Scientist: How does the starting design sit on its target? The target is a bacterial methylated-DNA-[protein]-cysteine S-methyltransferase DNA binding domain-containing protein, or possibly one domain of it, and the binder is an antibody Fv.

Target sequence: MSTFLRAVRRVVLAIPRGTTLSYGEVALRAGKPGGARAVVAALHRLDDIPWWRVARHDGTLAPQVAHQQAALLRQEGWKPRRRPAKRG

Starting design: VH: QVQLVQSGAEVKKPGASVKVSCKASGYIFIQYTIHWVRQAPGQGLEWVGWIRLRYGVYFYAQKFRGRVTMTRDTSISTAYMELSRLRSDDTAVYYCARGKSRGWAYDSSLDPWGRGTLVTVSS VL: QAVLTQPPSVSGAPGQRVTISCTGSSSNLGAVEGVHWYQQLPGTAPKLLIYEEDKRPSGVPDRFSGSKSGTSASLAITGLQAEDEADYYCQSYDLSTFENVFGGGTQLTVL

Backbone model:
Amino acid sequence: MSTFLRAVRRVVLAIPRGTTLSYGEVALRAGKPGGARAVVAALHRLDDIPWWRVARHDGTLAPQVAHQQAALLRQEGWKPRRRPAKRG
Amino acid sequence: QVQLVQSGAEVKKPGASVKVSCKASGYIFIQYTIHWVRQAPGQGLEWVGWIRLRYGVYFYAQKFRGRVTMTRDTSISTAYMELSRLRSDDTAVYYCARGKSRGWAYDSSLDPWGRGTLVTVSS
Amino acid sequence: QAVLTQPPSVSGAPGQRVTISCTGSSSNLGAVEGVHWYQQLPGTAPKLLIYEEDKRPSGVPDRFSGSKSGTSASLAITGLQAEDEADYYCQSYDLSTFENVFGGGTQLTVL
């Protein structure tokens, strides 16, 4: 397993239940700032990780897993954030 | 050796619940997924759902949502499937089977399988 | 009614080649790479026979082979033997429901 894959695994395993990090945040903590696409590829290769805890900052994923991801996150107590109120 | 040992046959009346167990040995239980698949007498295989064993998250076939609950006890390497509000057409052999936990795809092959638990629902 | 369609039965004489088809749709066989096949001997649990379209687990002889094209998959058995008499199931994953799906099963009779 590559150094980057090990770093992504370590970062993702540390995400608390019911919370998320963005792909960019995972990439930054794994040592590849701006490497969000590399994180997507890594998630496909890693075994036994809570992949559903990695989302876009708006809470979306690749279309083929978006519905399933939402279901798994809700089981962990995750709530979608409400949109902020407009500033005056 | 890798094996899945299931609880014994059960006879239930309509309206009751049944809880089937599946004890794993020979591998690191929490690194995998357990799938449940049923087979009515003389019929084909029907997927019920899966549970990720480290995290306790699950996904059920739509047909069983609201009636099935999948759980596990990691301290004894055992998965459970409970089916409630039983009907005569729930009569089937219920299998547990081990699936992989790679990536976000859950299209895993299933290997090994338990021997099955016959659940008979009759009045 | 099974999501994937298989012929209910096929037969062949010892030594012959038989094939078992598995037909799905654009949301399962047409959308995912993998298809898996199981052999179920009478009175026993299913056993993994072919995984990820064309791969054999250790211990499965090379006279069993798999292929997939578009929305269809096929299991081929060459050099048919009496011990191959069993039910065979294909499995896929459906991206529209996020469910694993099976074919209805094919009973193979060795004449």

Colleague: VH makes most of the contacts. Its CDR-H2 lies across the target loop around Asp48 and reaches helical residues Trp52, Leu72 and Gln75. CDR-H3 follows the same loop and covers target His44 and Trp51, while VL CDR-L3 meets target His67 and Gln68. Numbering is sequential along each chain, not by an antibody scheme. However believable they seem, all structures and binding effects here are computed rather than measured.

Scientist: The first trial is VH Y55L. Tyr55 rests against target Asp48, Ile49, Pro50 and Trp52, and hydrogen-bonds with Arg17 and the Asp48 backbone. What does leucine do?

Colleague: It is predicted to be severely damaging relative to the parent, the best design so far. No reliable pose emerges, but leucine may be a poor substitute for a broad, flat ring.

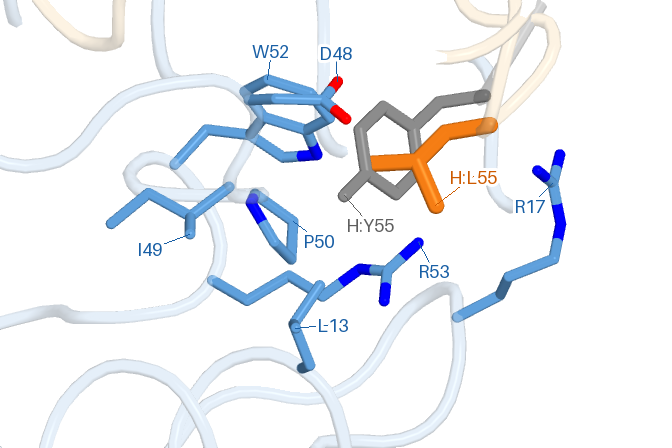
VH Y55L beside target Arg17, Asp48, Pro50 and Trp52, with the old side chain gray, the new one orange and target residues blue. Each close-up shows one of several predicted models, with close polar atoms joined by dashes; the discussion ignores those that don't recur across predictions.

Scientist: And VH S101M? Ser101 makes a backbone-to-backbone hydrogen bond with target Asp48.

Colleague: It ranks lower. Methionine keeps that bond and leans on Asp48, but VH Arg52 loses its hydrogen bond to the target Ile49 backbone. The added bulk may disturb neighboring contacts.

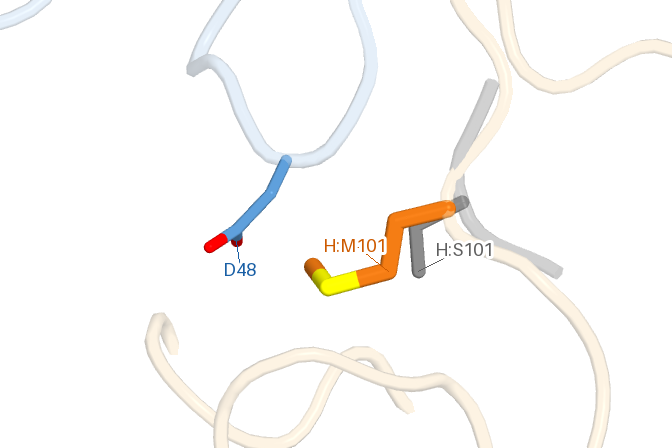
VH S101M beside target Asp48.

Scientist: VH Arg102 lies against target Asp47 and forms a salt bridge with it. How does R102Y fare?

Colleague: The edit is computed to be unfavorable. Tyrosine still contacts Asp47 but cannot pair with its charge, which probably explains the cost.

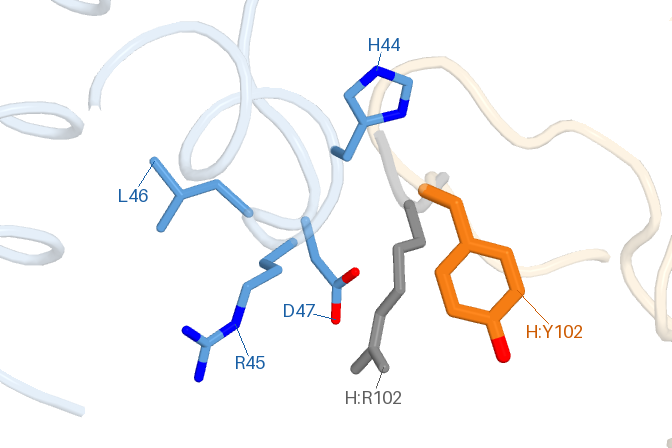
VH R102Y near target Arg45, Leu46 and Asp47.

Scientist: VH Arg54 has the same kinds of contact with target Asp48. What about R54K?

Colleague: That ranks far lower. Lysine leaves Asp48 and only grazes target Leu13. The VH Arg52 bond to target Ile49 also goes, as does VH Tyr55 packing against Asp48. Positive charge alone seems insufficient without arginine's reach and forked tip.

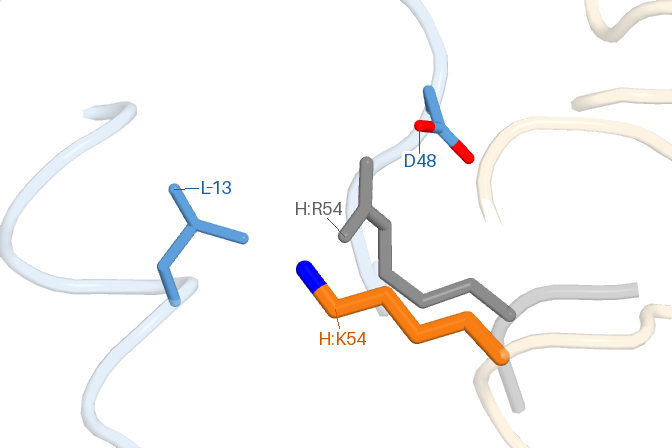
VH R54K with target Leu13 and Asp48.

Scientist: What happens with VH S101Y plus VL L95S? Ser101 bonds to the target Asp48 backbone, and Leu95 just brushes target Gln64.

Colleague: The pair is predicted to be damaging. Tyr101 keeps the backbone bond and adds packing and a hydrogen bond to target Trp51, while Ser95 makes no lasting contact. VH Arg52 loses its bond to target Ile49, and VH Arg54 stops packing against Asp48 and sits near the like-charged target Arg9. Those disturbances may outweigh the gains.

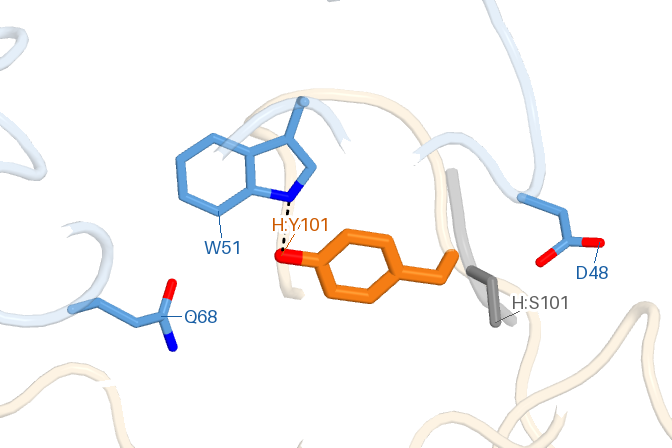
VH S101Y near target Asp48, Trp51 and Gln68.

Scientist: VH Trp50 touches target Leu72, and the VH Gly103 backbone hydrogen-bonds with target Leu46 and Trp51. What does W50M/G103R give?

Colleague: It is computed to be strongly unfavorable. Met50 loses Leu72. Arg103 keeps the Trp51 bond and lies against that ring but loses Leu46, and the salt bridge from VH Arg102 to target Asp47 breaks. A side chain at 103 may distort the loop, though either edit could be responsible.

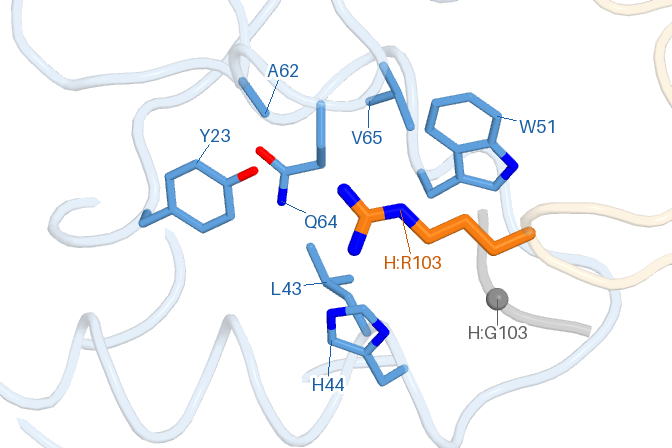
VH G103R among target Leu43, His44, Trp51 and Val65.

Scientist: How about VH Q31K/Y55V? Gln31 skims target Asp48, and Tyr55 covers the target patch around Pro50.

Colleague: This ranks far below the parent, with no dependable pose to inspect. Losing the ring at 55 would fit the leucine result, but the lysine's share is unknown.

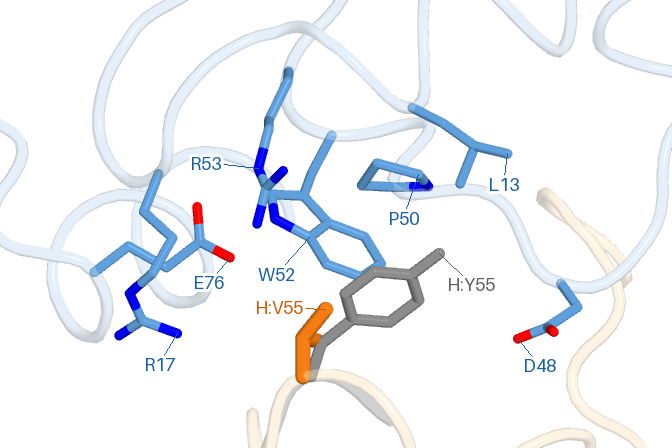
VH Y55V near target Arg17, Asp48, Pro50 and Trp52.

Scientist: VH R102Y/Y106T changes the partner of target Asp47 and a tyrosine that hydrogen-bonds to target Trp51 and packs against it and Gln68. What is the result?

Colleague: It is predicted to be damaging. Tyr102 makes only glancing contacts with target Leu46, Asp47 and Trp51, and Thr106 hardly reaches Gln68. The missing salt bridge and aromatic packing may both contribute.

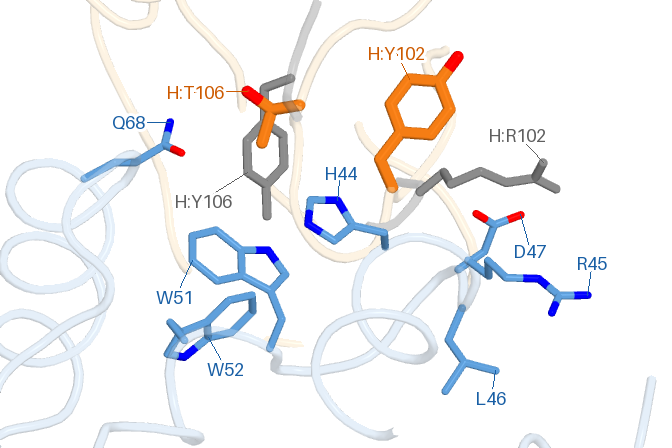
VH R102Y/Y106T with target Leu46, Asp47, Trp51 and Gln68.

Scientist: And VH R54V with VL F98T? Arg54 pairs with target Asp48, while Phe98 rests on target His67 and Gln68.

Colleague: Together they rank lower. Val54 has no stable target contact, and Thr98 only brushes the old partners. VH Phe59 picks up target His67, but VH Arg52 and Tyr55 both shed contacts. The lost salt bridge is a likely cause, although it is not isolated here.

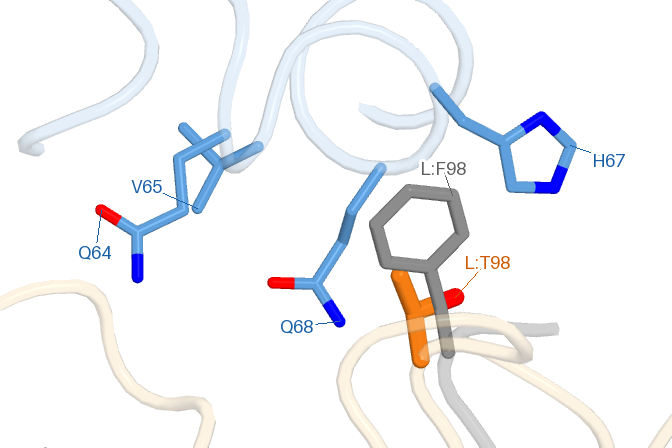
VL F98T near target Gln64, Val65, His67 and Gln68.

Scientist: VH R54L/Y55M replaces both that arginine and the tyrosine lying over target Asp48 to Pro50. How does it compare?

Colleague: The combination is computed to be highly unfavorable. Its placement is too uncertain to assign contacts, but removing both the charge and the ring plausibly undermines this part of CDR-H2.

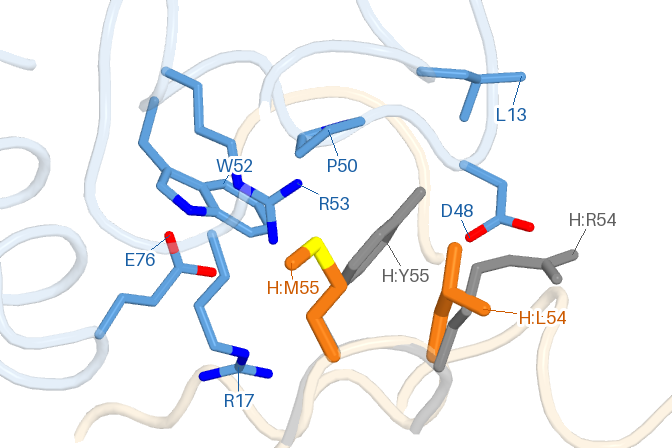
VH R54L/Y55M laid onto the parent's pose, near target Arg17, Asp48, Pro50 and Trp52.

Scientist: What of VH R102D/Y106W, at the residues that meet target Asp47 and Trp51, respectively?

Colleague: It is predicted to be very damaging, again without a trustworthy pose. Asp102 might repel target Asp47, and the larger ring's effect cannot be separated from that.

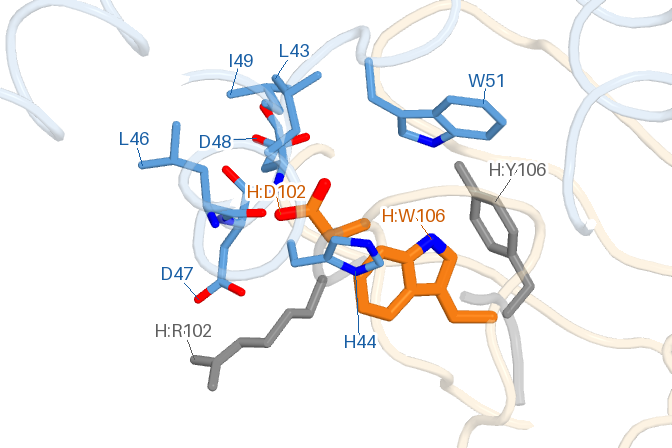
VH R102D/Y106W laid onto the parent's pose, near target His44, Asp47 and Trp51.

Scientist: VH Arg52 and Arg54 both form salt bridges with target Asp48, and Arg52 also touches target Ile49 and Trp52. What does R52K/R54G do?

Colleague: It ranks much lower. Lys52 keeps the salt bridge and Trp52 contact but loses Ile49, and Gly54 has no steady partner. VH Arg102 also loses its bridge to target Asp47, suggesting that contacts along this acidic loop depend on one another.

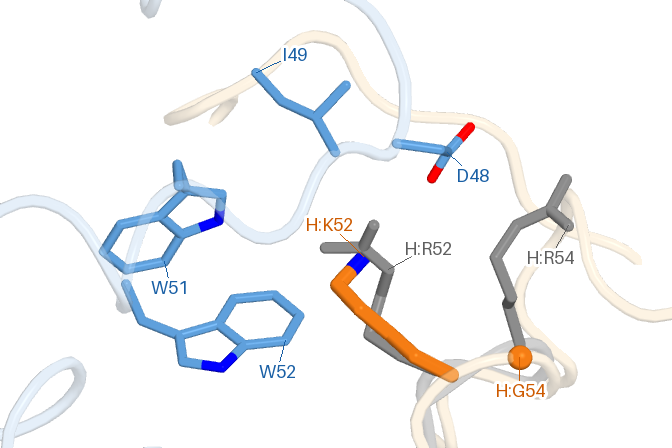
VH R52K/R54G with target Asp48, Ile49, Trp51 and Trp52.

Scientist: How does VH Y55F/W104M fare? The Tyr55 hydroxyl bonds to the target Asp48 backbone, and Trp104 contacts target His44, Trp51, Ala62 and Val65.

Colleague: The pair is predicted to be advantageous, and this design becomes the parent. Phe55 gives up the hydroxyl bond, keeps the ring packing and its backbone bond to target Arg17, and adds target Leu13. Met104 retains His44 and Trp51. Phenylalanine may suit its largely nonpolar patch, and flexible methionine may fit more easily, but this trial cannot divide the credit.

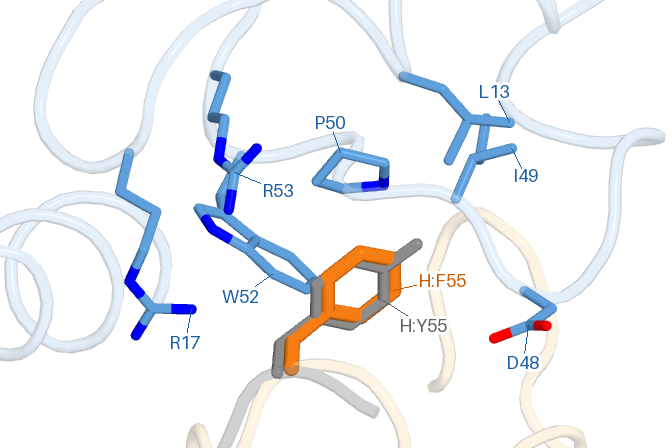
VH Y55F among target Leu13, Arg17, Asp48, Pro50 and Trp52.

Scientist: In this parent, VL Phe98 lies against target Gln64, Val65 and Gln68. What about F98N?

Colleague: It is computed to be favorable and is carried forward. Asn98 packs only against Gln68, while VH Phe59 gains target His67. A small amide may suit these polar surroundings. Threonine was tried here only alongside the loss of VH Arg54, so that result need not conflict.

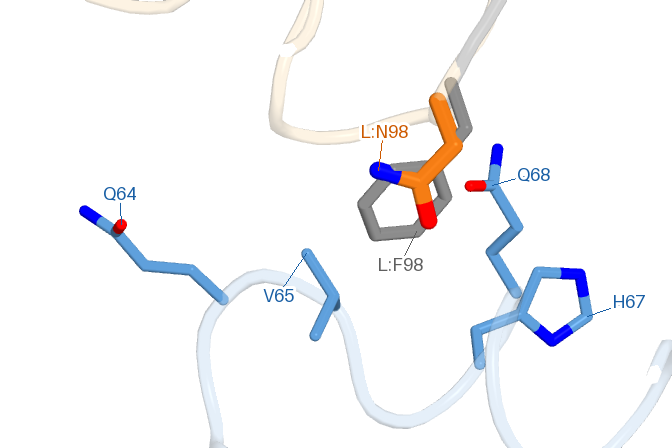
VL F98N beside target Gln64, Val65, His67 and Gln68.

Scientist: VH Gly103 bonds to the target Leu46 backbone. VH Met104 now bonds to the target Leu43 backbone and nestles among Leu43, His44, Trp51 and Val65. What does G103I/M104S give?

Colleague: It ranks lower. Ile103 takes over methionine's packing partners, and Ser104 touches and hydrogen-bonds to His44. However, the backbone-to-backbone bonds with target Leu43, Leu46 and Asp48 disappear. Filling the same space apparently does not replace that main-chain pairing.

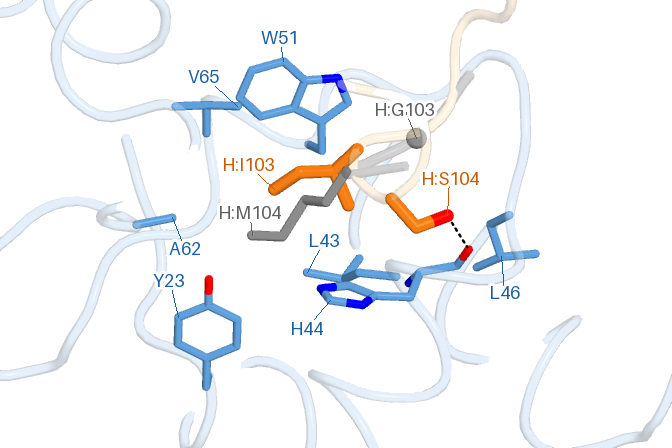
VH G103I/M104S among target Leu43, His44, Leu46, Trp51 and Val65.

Scientist: VH Phe59 contacts target His67 and Gln68. And if it changes through F59Y?

Colleague: The edit is predicted to be tolerated, ranking about level, so the parent stays. Tyr59 keeps Gln68 and loses His67, suggesting that neither the hydroxyl nor that contact matters much.

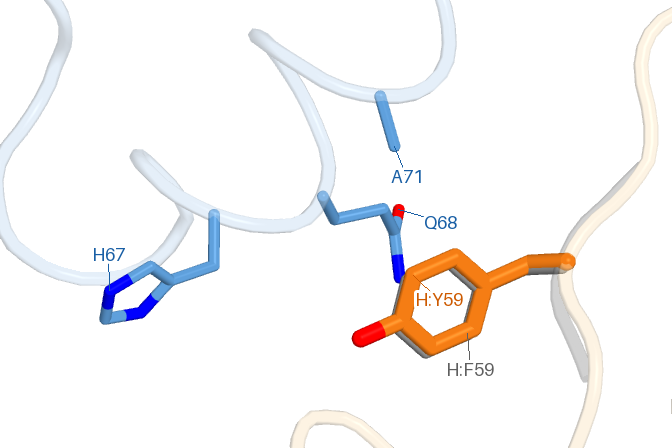
VH F59Y near target His67, Gln68 and Ala71.

Scientist: VH Phe55 covers target Leu13, Asp48, Ile49, Pro50 and Trp52. What does F55Y do in this background?

Colleague: It is computed to be unfavorable. Tyrosine regains its bond to the Asp48 backbone but loses packing against Leu13 and Asp48. This single edit supports phenylalanine in its own right, perhaps because the hydrogen bond does not repay the cost of taking a hydroxyl out of water.

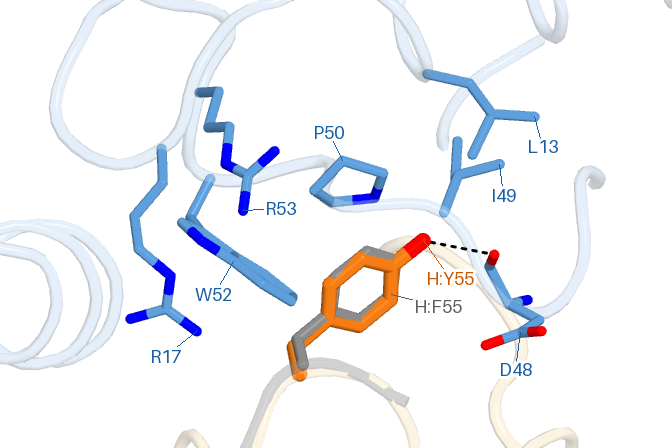
VH F55Y among target Leu13, Asp48, Ile49, Pro50 and Trp52.

Scientist: Which design is best overall?

Colleague: The one carrying VH Y55F/W104M and VL F98N. It ranks far higher than the start, and its interface is predicted with confidence.

Final design: VH: QVQLVQSGAEVKKPGASVKVSCKASGYIFIQYTIHWVRQAPGQGLEWVGWIRLRFGVYFYAQKFRGRVTMTRDTSISTAYMELSRLRSDDTAVYYCARGKSRGMAYDSSLDPWGRGTLVTVSS VL: QAVLTQPPSVSGAPGQRVTISCTGSSSNLGAVEGVHWYQQLPGTAPKLLIYEEDKRPSGVPDRFSGSKSGTSASLAITGLQAEDEADYYCQSYDLSTNENVFGGGTQLTVL

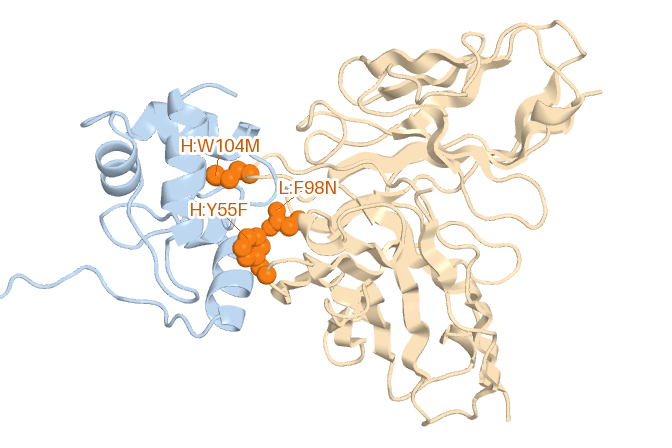
The whole final complex, with the target pale blue, the binder pale orange and side chains that differ from the start as orange spheres.

Scientist: So what does this target want from a binder?

Colleague: The predictions favor arginines at VH 54 and 102, paired with target Asp48 and Asp47, and even lysine falls short at 54. At VH 55 they favor an aromatic ring over the target's Leu13, Pro50 and Trp52 patch, with phenylalanine ahead of tyrosine. VH Trp50, Arg52, Val57 and Tyr58 extend the interface across the target's helices, and VH 59 accepts phenylalanine or tyrosine. Beside target Gln68, VL 98 does better as asparagine than as phenylalanine.

In CDR-H3, the favored design keeps small Ser101 and Gly103 paired with the target backbone, and hydrophobic Met104 against target His44 and Trp51, although the evidence at 103 and 104 comes only from combined edits. The predictions argue against removing the ring at VH 55, giving up the salt bridges to the acidic loop, or adding bulk at VH 101 and 103, where new contacts come with the loss of existing hydrogen bonds.